The target was the HTH arsR-type domain-containing protein from Rhodobium.

Target sequence: MTQATVNATDPRTKVARRDAAREAVGRRQAAARARRAVATSLETSTLIGSSSAACQFLKLFSNETRLQILALLAEGEKAVHEMESLLGIRQPALSQQLAYLRAERIVTTRREGKSIYYTLTSGQARSVLDVVYKMFCQDGCRETNCAMQRVRHDADA

Starting minibinder sequence: MSRRRYSEEELEEILVAILDALAEIFERMRELRGASAEARRRFRREAFRRFNRAVDRLERLLNS

In silico complex, binder last:
Amino acid sequence: MTQATVNATDPRTKVARRDAAREAVGRRQAAARARRAVATSLETSTLIGSSSAACQFLKLFSNETRLQILALLAEGEKAVHEMESLLGIRQPALSQQLAYLRAERIVTTRREGKSIYYTLTSGQARSVLDVVYKMFCQDGCRETNCAMQRVRHDADA
Amino acid sequence: MSRRRYSEEELEEILVAILDALAEIFERMRELRGASAEARRRFRREAFRRFNRAVDRLERLLNS
């Protein structure tokens, strides 16, 4: 039985168009909020340094390994072996990118025994990551995509 | 004396382009997890190229 044949004048087709339009408006509003948040972060960077400093900061996001490291460290402090395991990245690529992030003062380190721990200390980098993460995480968050939310919960007793 | 003139609209457009390119990089990294390593590298290079071009536009604007 082919009762589902849809005509262009069907009222249900009109409702579907309105729902799609409503979704499109929602995406524009989310993008606008994300843009304002980053513009605020970049204004802070401009106040601190030259145009070279602002562009150097943005270039830290131009490497996939660095982006993955930053996402993990937004969850909280990590040892190098933890990051190797979680990312499946072999040395020396991981160490090279960590050295870059440390040189740019995006992360800091502490030694505990034979392990070195890294912490994300750049509020500006964290703000950019938060904005980009919100643009991605539209459905129920997957474990990796919700990692930033879990950082606060991991700090409980 | 001011050394450069740029409109708020020009700066805003470039910042949005940077954010859009960065968001696309994250989306592609997720979508390509099952793809071949070569396909992933090729696509990543294309996406980062777009991002880098937008950052270069910002650098030129701020130095003008």

All structures, and every verdict on whether a mutation helped or harmed binding, were computed rather than measured.

## Mutant 1: Asn52Tyr

When Asn52Tyr was introduced into the starting design, predicted binding was weakened. The mutation replaced a small amide in the binder's second helix with a bulky aromatic ring. Neither sequence could be placed reliably on the target, so no contact explained the difference, and the starting design was retained.

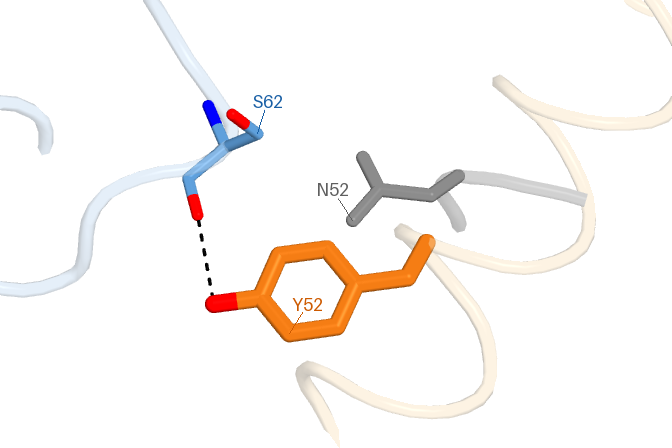
Asn52Tyr and target Ser62, with the old side chain in gray, the new one in orange and the target residue in blue. Dashes in these pictures mark polar contacts in a single prediction; the discussion ignores those that don't recur across predictions.

## Mutant 2: Glu13Asp/Arg44Leu

Set against the starting design, Glu13Asp/Arg44Leu had a large advantage in predicted binding and became the best design so far. A credible complex now emerged: Asp13, in the binder's first helix, formed a salt bridge with target Arg36, while Leu44, in the second, lay against target Glu64. Leucine may have suited the hydrocarbon stem of that glutamate, although the contributions of the two mutations could not be separated.

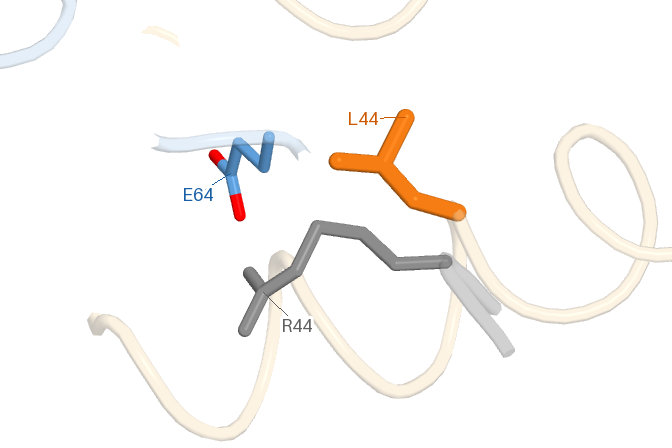
Arg44Leu beside target Glu64.

## Mutant 3: Asp20Arg/Met29Phe

Asp20Arg/Met29Phe pushed predicted binding sharply downward and was discarded. In the binder's first helix, Asp20 had formed a salt bridge with target Arg35, and Met29 had rested against target Glu64, Leu67 and Gln68. The mutant had no dependable binding mode. Arginine could have turned an attraction into a repulsion, and a rigid ring could have fitted poorly where methionine had been.

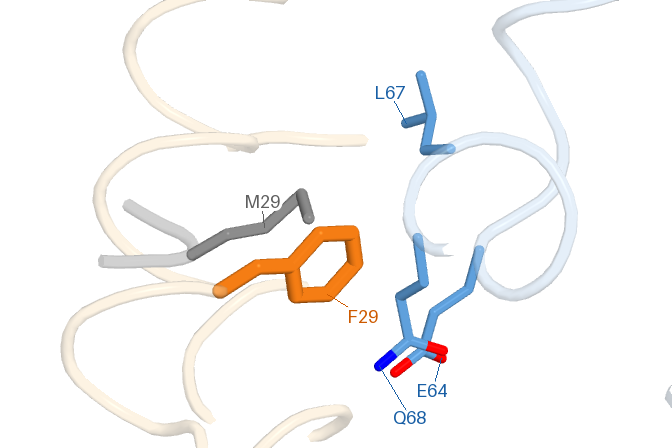
Met29Phe with target Glu64, Leu67 and Gln68.

## Mutant 4: Met29Ile

Met29Ile alone was predicted to make the binder hold the target far less tightly. Without the methionine that had met target Glu64, Leu67 and Gln68, the arrangement of the complex became uncertain. Isoleucine is also hydrophobic, but it is shorter and branches close to the backbone, which suggested that the site needed reach and flexibility as well. Met29 was kept.

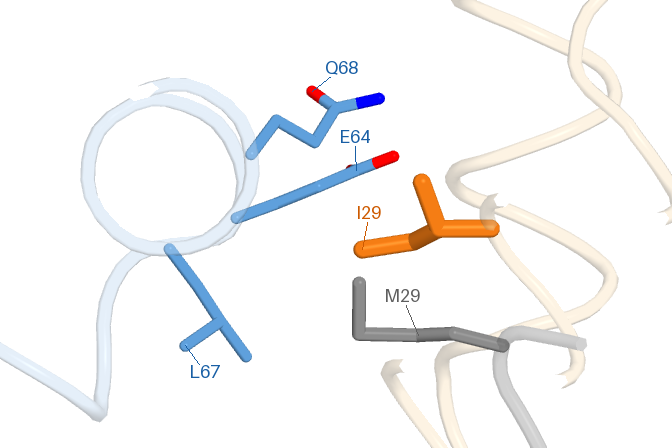
Met29Ile alongside target Glu64, Leu67 and Gln68.

## Mutant 5: Phe48Gln

Carrying Phe48Gln, the binder was expected to bind far worse than the best design so far. Phe48, in its second helix, had covered the target's loop residues Ser62 and Asn63 and the adjoining helical residues Glu64 and Leu67. Glutamine gave no convincing complex and was rejected. Although much of this patch was polar, it apparently favored a broad, flat ring over a flexible amide.

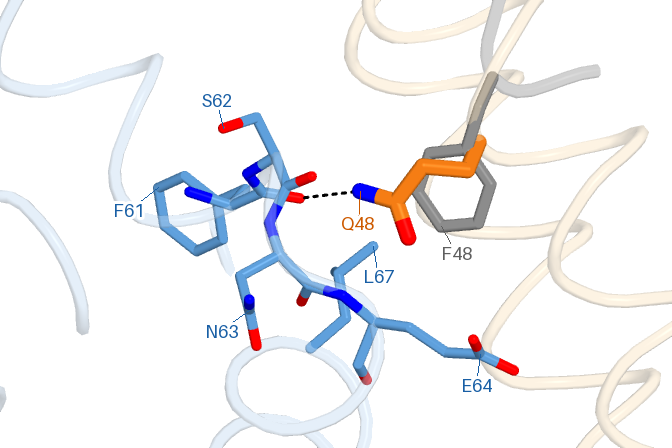
Phe48Gln with target Phe61, Ser62, Asn63, Glu64 and Leu67.

## Mutant 6: Glu12Ala

When Glu12Ala was introduced into the best design so far, computed binding weakened. Glu12, in the binder's first helix, had leaned on target Arg36 and hydrogen-bonded to target Thr40, whereas alanine only grazed target Arg35 and Val38. Elsewhere, binder Leu19 gained contact with target Val131, and binder Leu11 lost contact with target Glu43. The new packing apparently did not repay the losses, and Glu12 stayed.

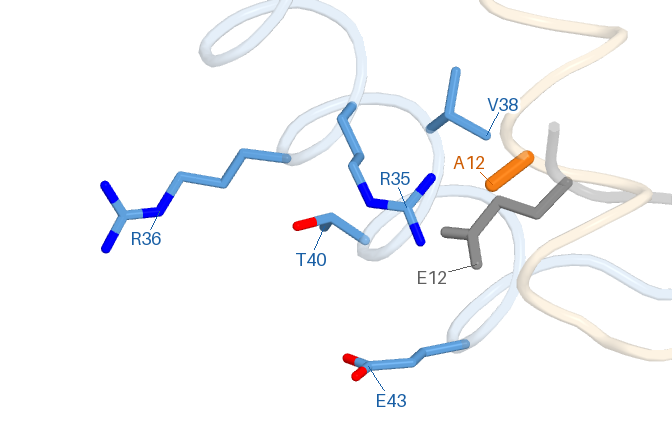
Glu12Ala with target Arg35, Arg36, Val38, Thr40 and Glu43.

## Mutant 7: Phe26Leu

Between Phe26Leu and the best design so far, the predicted advantage lay heavily with the latter. Phe26, in the binder's first helix, had nestled among target Leu67, Leu129, Val132 and Met148, a hydrophobic cluster assembled from distant parts of the chain. With leucine, the binder could no longer be positioned with confidence. The smaller side chain probably failed to span the cluster, and the ring was retained.

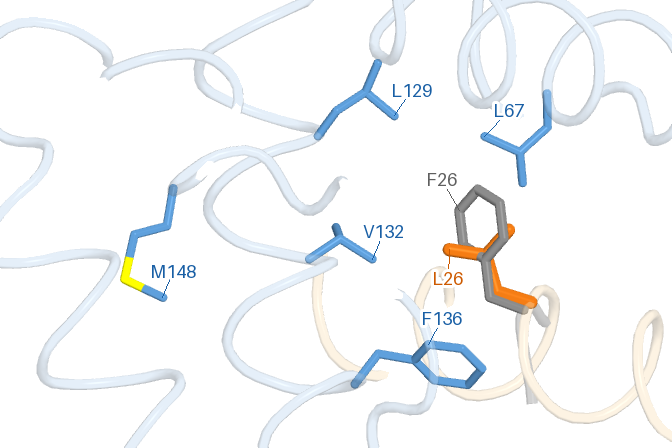
Phe26Leu among target Leu67, Leu129, Val132, Phe136 and Met148.

## Mutant 8: Leu15Ala

Leu15Ala drove modelled binding steeply downward and was set aside. Leu15 had extended from the binder's first helix to target Ala39 and Glu43, and trimming it to a methyl group left no well-defined complex. Because alanine generally suits helices, lost nonpolar packing seemed a likelier cause than a disrupted backbone.

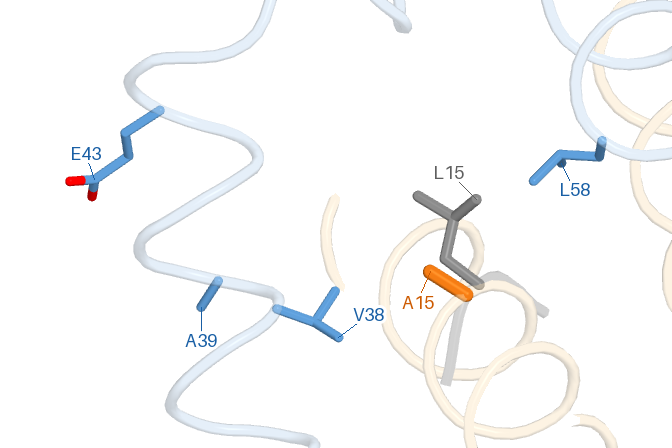
Leu15Ala with target Val38, Ala39, Glu43 and Leu58.

## Mutant 9: Glu27Arg

Glu27Arg was predicted to make the binder grip the target more tightly, and it joined Glu13Asp/Arg44Leu in the best design so far. Both the old and the new side chain, in the first helix, lay against target Phe136, so the contacts alone did not explain the gain. Arginine often pairs well with aromatic rings, and its positive charge may also have suited nearby target Asp139, though no salt bridge was evident.

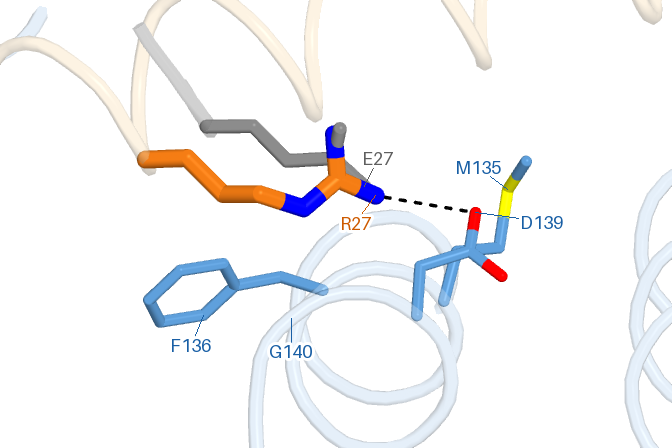
Glu27Arg with target Met135, Phe136, Asp139 and Gly140.

## Mutant 10: Arg41Lys/Phe48Pro

With Arg41Lys/Phe48Pro in its second helix, the binder was computed to bind far worse than the best design so far. Arg41 had made no lasting contact with the target, whereas Phe48 had covered target Ser62, Asn63, Glu64 and Leu67. The mutant lacked a reliable placement and was dropped. Proline was the likelier cause, since it removed the ring and tends to break helices, but it was not tested alone.

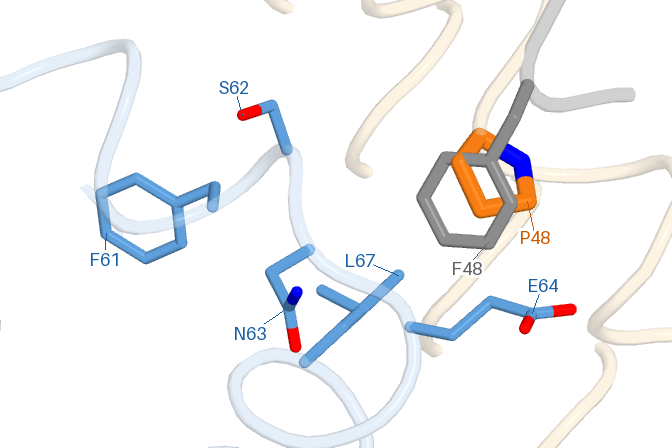
Phe48Pro with target Phe61, Ser62, Asn63, Glu64 and Leu67.

## Mutant 11: Ala23Ile/Arg27Ala

When Ala23Ile/Arg27Ala was introduced, predicted binding was greatly weakened, and neither mutation was kept. Both first-helix positions retained their partners, 23 touching target Met135 and 27 touching target Phe136, and binder Leu19 even gained a contact with target Arg35. These contacts did not account for the decline. Isoleucine may have crowded its site, or alanine may have covered too little of the target's ring.

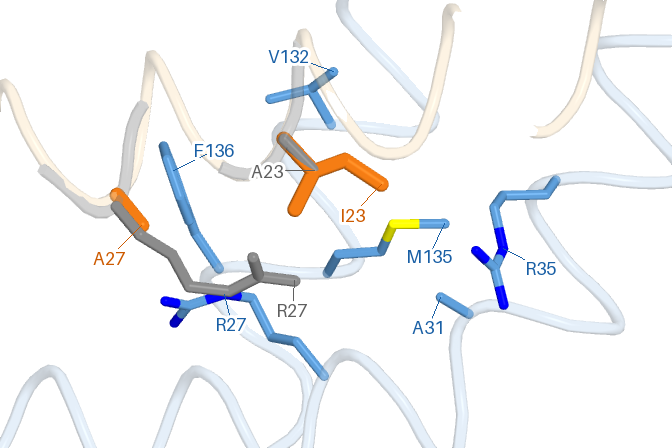
Binder mutations Ala23Ile/Arg27Ala with target Ala31, Arg35, Val132, Met135 and Phe136, the old binder being laid onto the new pose.

## Mutant 12: Glu8Phe/Arg41Tyr

Compared with the best design so far, Glu8Phe/Arg41Tyr was at a large disadvantage in predicted binding. Glu8, in the binder's first helix, had sat close to the like charge of target Glu43, while binder Arg41 had lacked a steady partner. Removing a repulsion might have seemed helpful, yet the two aromatic replacements left no trustworthy complex. The earlier contacts offered no explanation, and the pair was discarded.

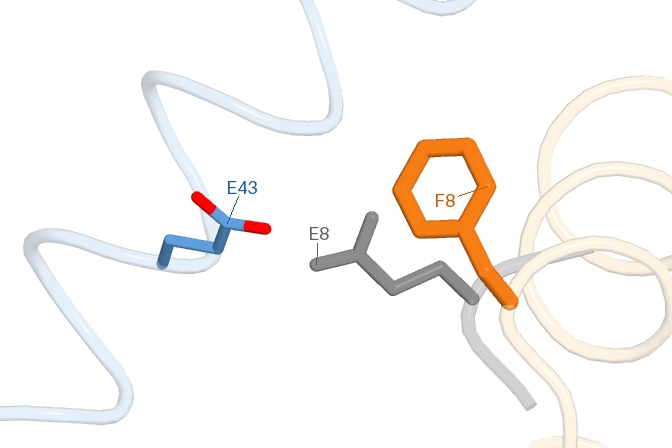
Glu8Phe near target Glu43, with the mutant laid onto the earlier design's pose.

## Mutant 13: Glu12Leu/Phe48Pro

Glu12Leu/Phe48Pro sent computed binding far downward and was not carried forward. In the best design so far, binder Glu12 rested against target Arg35, and binder Phe48 against target Ser62, Asn63, Glu64 and Leu67. The mutant's position on the target was unresolved. A second loss involving Pro48 strengthened the suspicion against it, although removing an acid beside a target arginine could also have contributed.

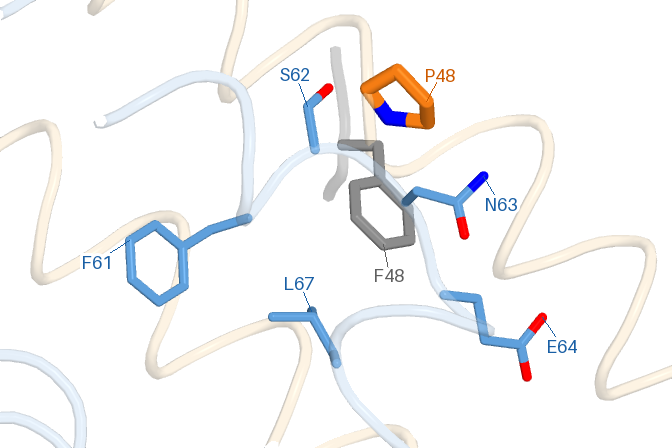
Phe48Pro with target Phe61, Ser62, Asn63, Glu64 and Leu67, the mutant being superposed on the earlier design's pose.

## Mutant 14: Ile18Gln/Leu44Lys

Ile18Gln/Leu44Lys was predicted to make the binder adhere far less tightly. Ile18, in its first helix, had touched target Leu58, and Leu44, in its second, target Glu64. Both nonpolar side chains became polar, and no clear binding mode survived. Lysine might have paired with Glu64, but the starting design had also fared poorly with a positive residue here, hinting that packing mattered more than charge. Neither comparison isolated position 44, and both residues were retained.

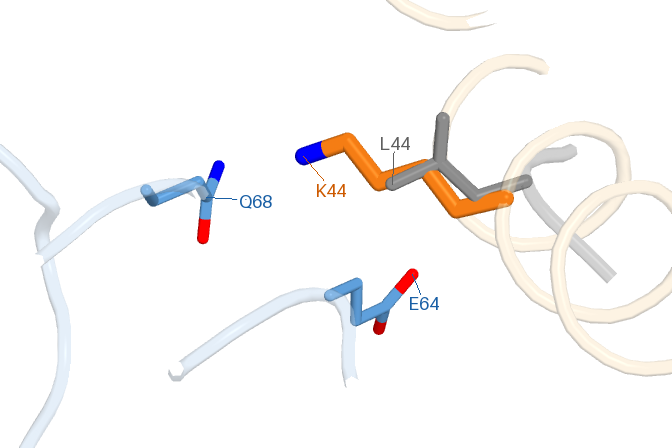
Leu44Lys beside target Glu64 and Gln68.

## Mutant 15: Arg27Tyr/Arg40Lys

Bearing Arg27Tyr/Arg40Lys, the binder was expected to bind far worse than the best design so far. Its Arg27 had lain against target Phe136, and its Arg40, in the second helix, had formed a salt bridge with target Glu64. The mutant could not be placed convincingly, and both arginines stayed. Tyrosine removed a charge, while lysine kept one but lacked arginine's forked hydrogen-bonding group; either difference could have mattered.

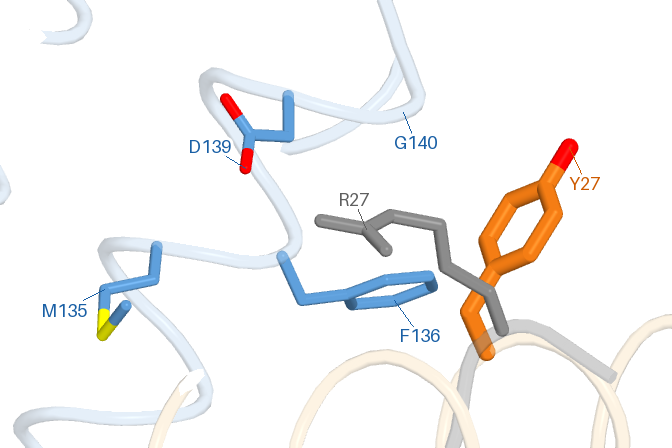
Arg27Tyr with target Met135, Phe136, Asp139 and Gly140, the mutant being overlaid on the earlier design's pose.

## Mutant 16: Asp20Gln/Val55Ile

When Asp20Gln/Val55Ile was introduced into the best design so far, predicted binding improved, and both mutations were adopted. Binder Asp20, once paired with target Arg35, had by this stage only brushed target Met135; the longer, neutral glutamine settled against that methionine. In the binder's second helix, Ile55 preserved valine's contacts with target Leu58 and Lys59 and also reached target Cys55. Each extension plausibly improved packing, but neither could be credited alone.

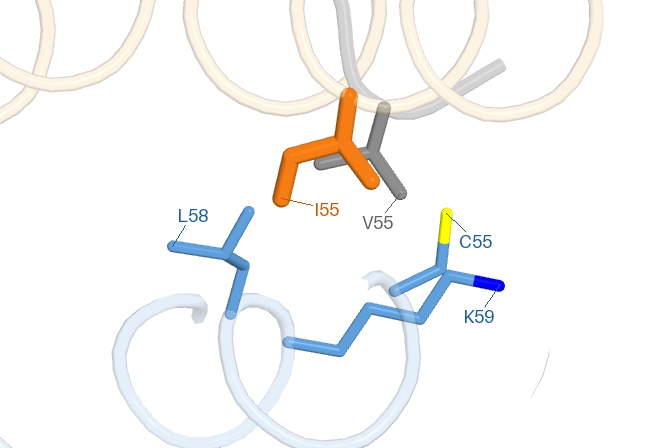
Val55Ile with target Cys55, Leu58 and Lys59.

## The resulting design

The best design overall was Glu13Asp/Asp20Gln/Glu27Arg/Arg44Leu/Val55Ile. It was predicted to bind far better than the starting design, and its interface was modelled with confidence.

Final sequence: MSRRRYSEEELEDILVAILQALAEIFRRMRELRGASAEARRRFLREAFRRFNRAIDRLERLLNS

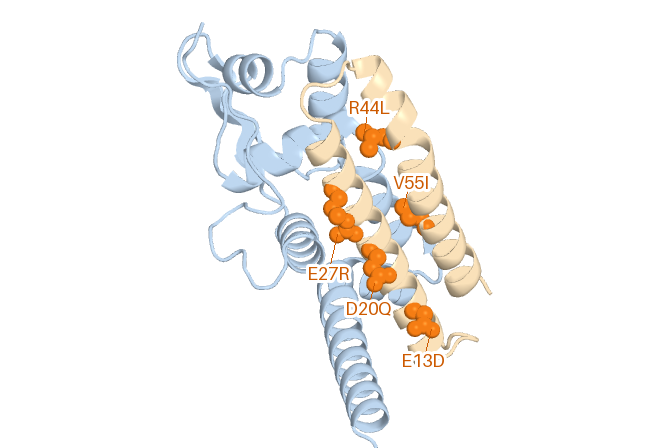
The whole final complex, with the target in pale blue, the binder in pale orange and the side chains that differ from the start as orange spheres.

## What the target favored

The predictions favored a largely hydrophobic face spread over both binder helices. Single mutations supported aromatic rings at position 26, against target Leu67, Leu129, Val132 and Met148, and at 48, across target Ser62 to Glu64 and Leu67. They also supported a flexible methionine at 29, leucine at 15, glutamate at 12, and arginine at 27 beside target Phe136.

Evidence from paired mutations was less direct, but pointed to nonpolar side chains at binder positions 18, 44 and 55, glutamine at 20 against target Met135, and arginine at 40 opposite target Glu64. In the final model, binder Leu19, Leu22 and Phe51, which were never mutated, extended the hydrophobic face. Binder Glu8 formed a salt bridge with target Arg35, and binder Asn52 a hydrogen bond with target Ser62.

The predictions disfavored shrinking the large hydrophobic residues or making them polar, branching at position 29, tyrosine at 52 and, probably, proline within the second helix. Even over polar parts of this target, they often favored a side chain that packed closely over one that merely matched in polarity.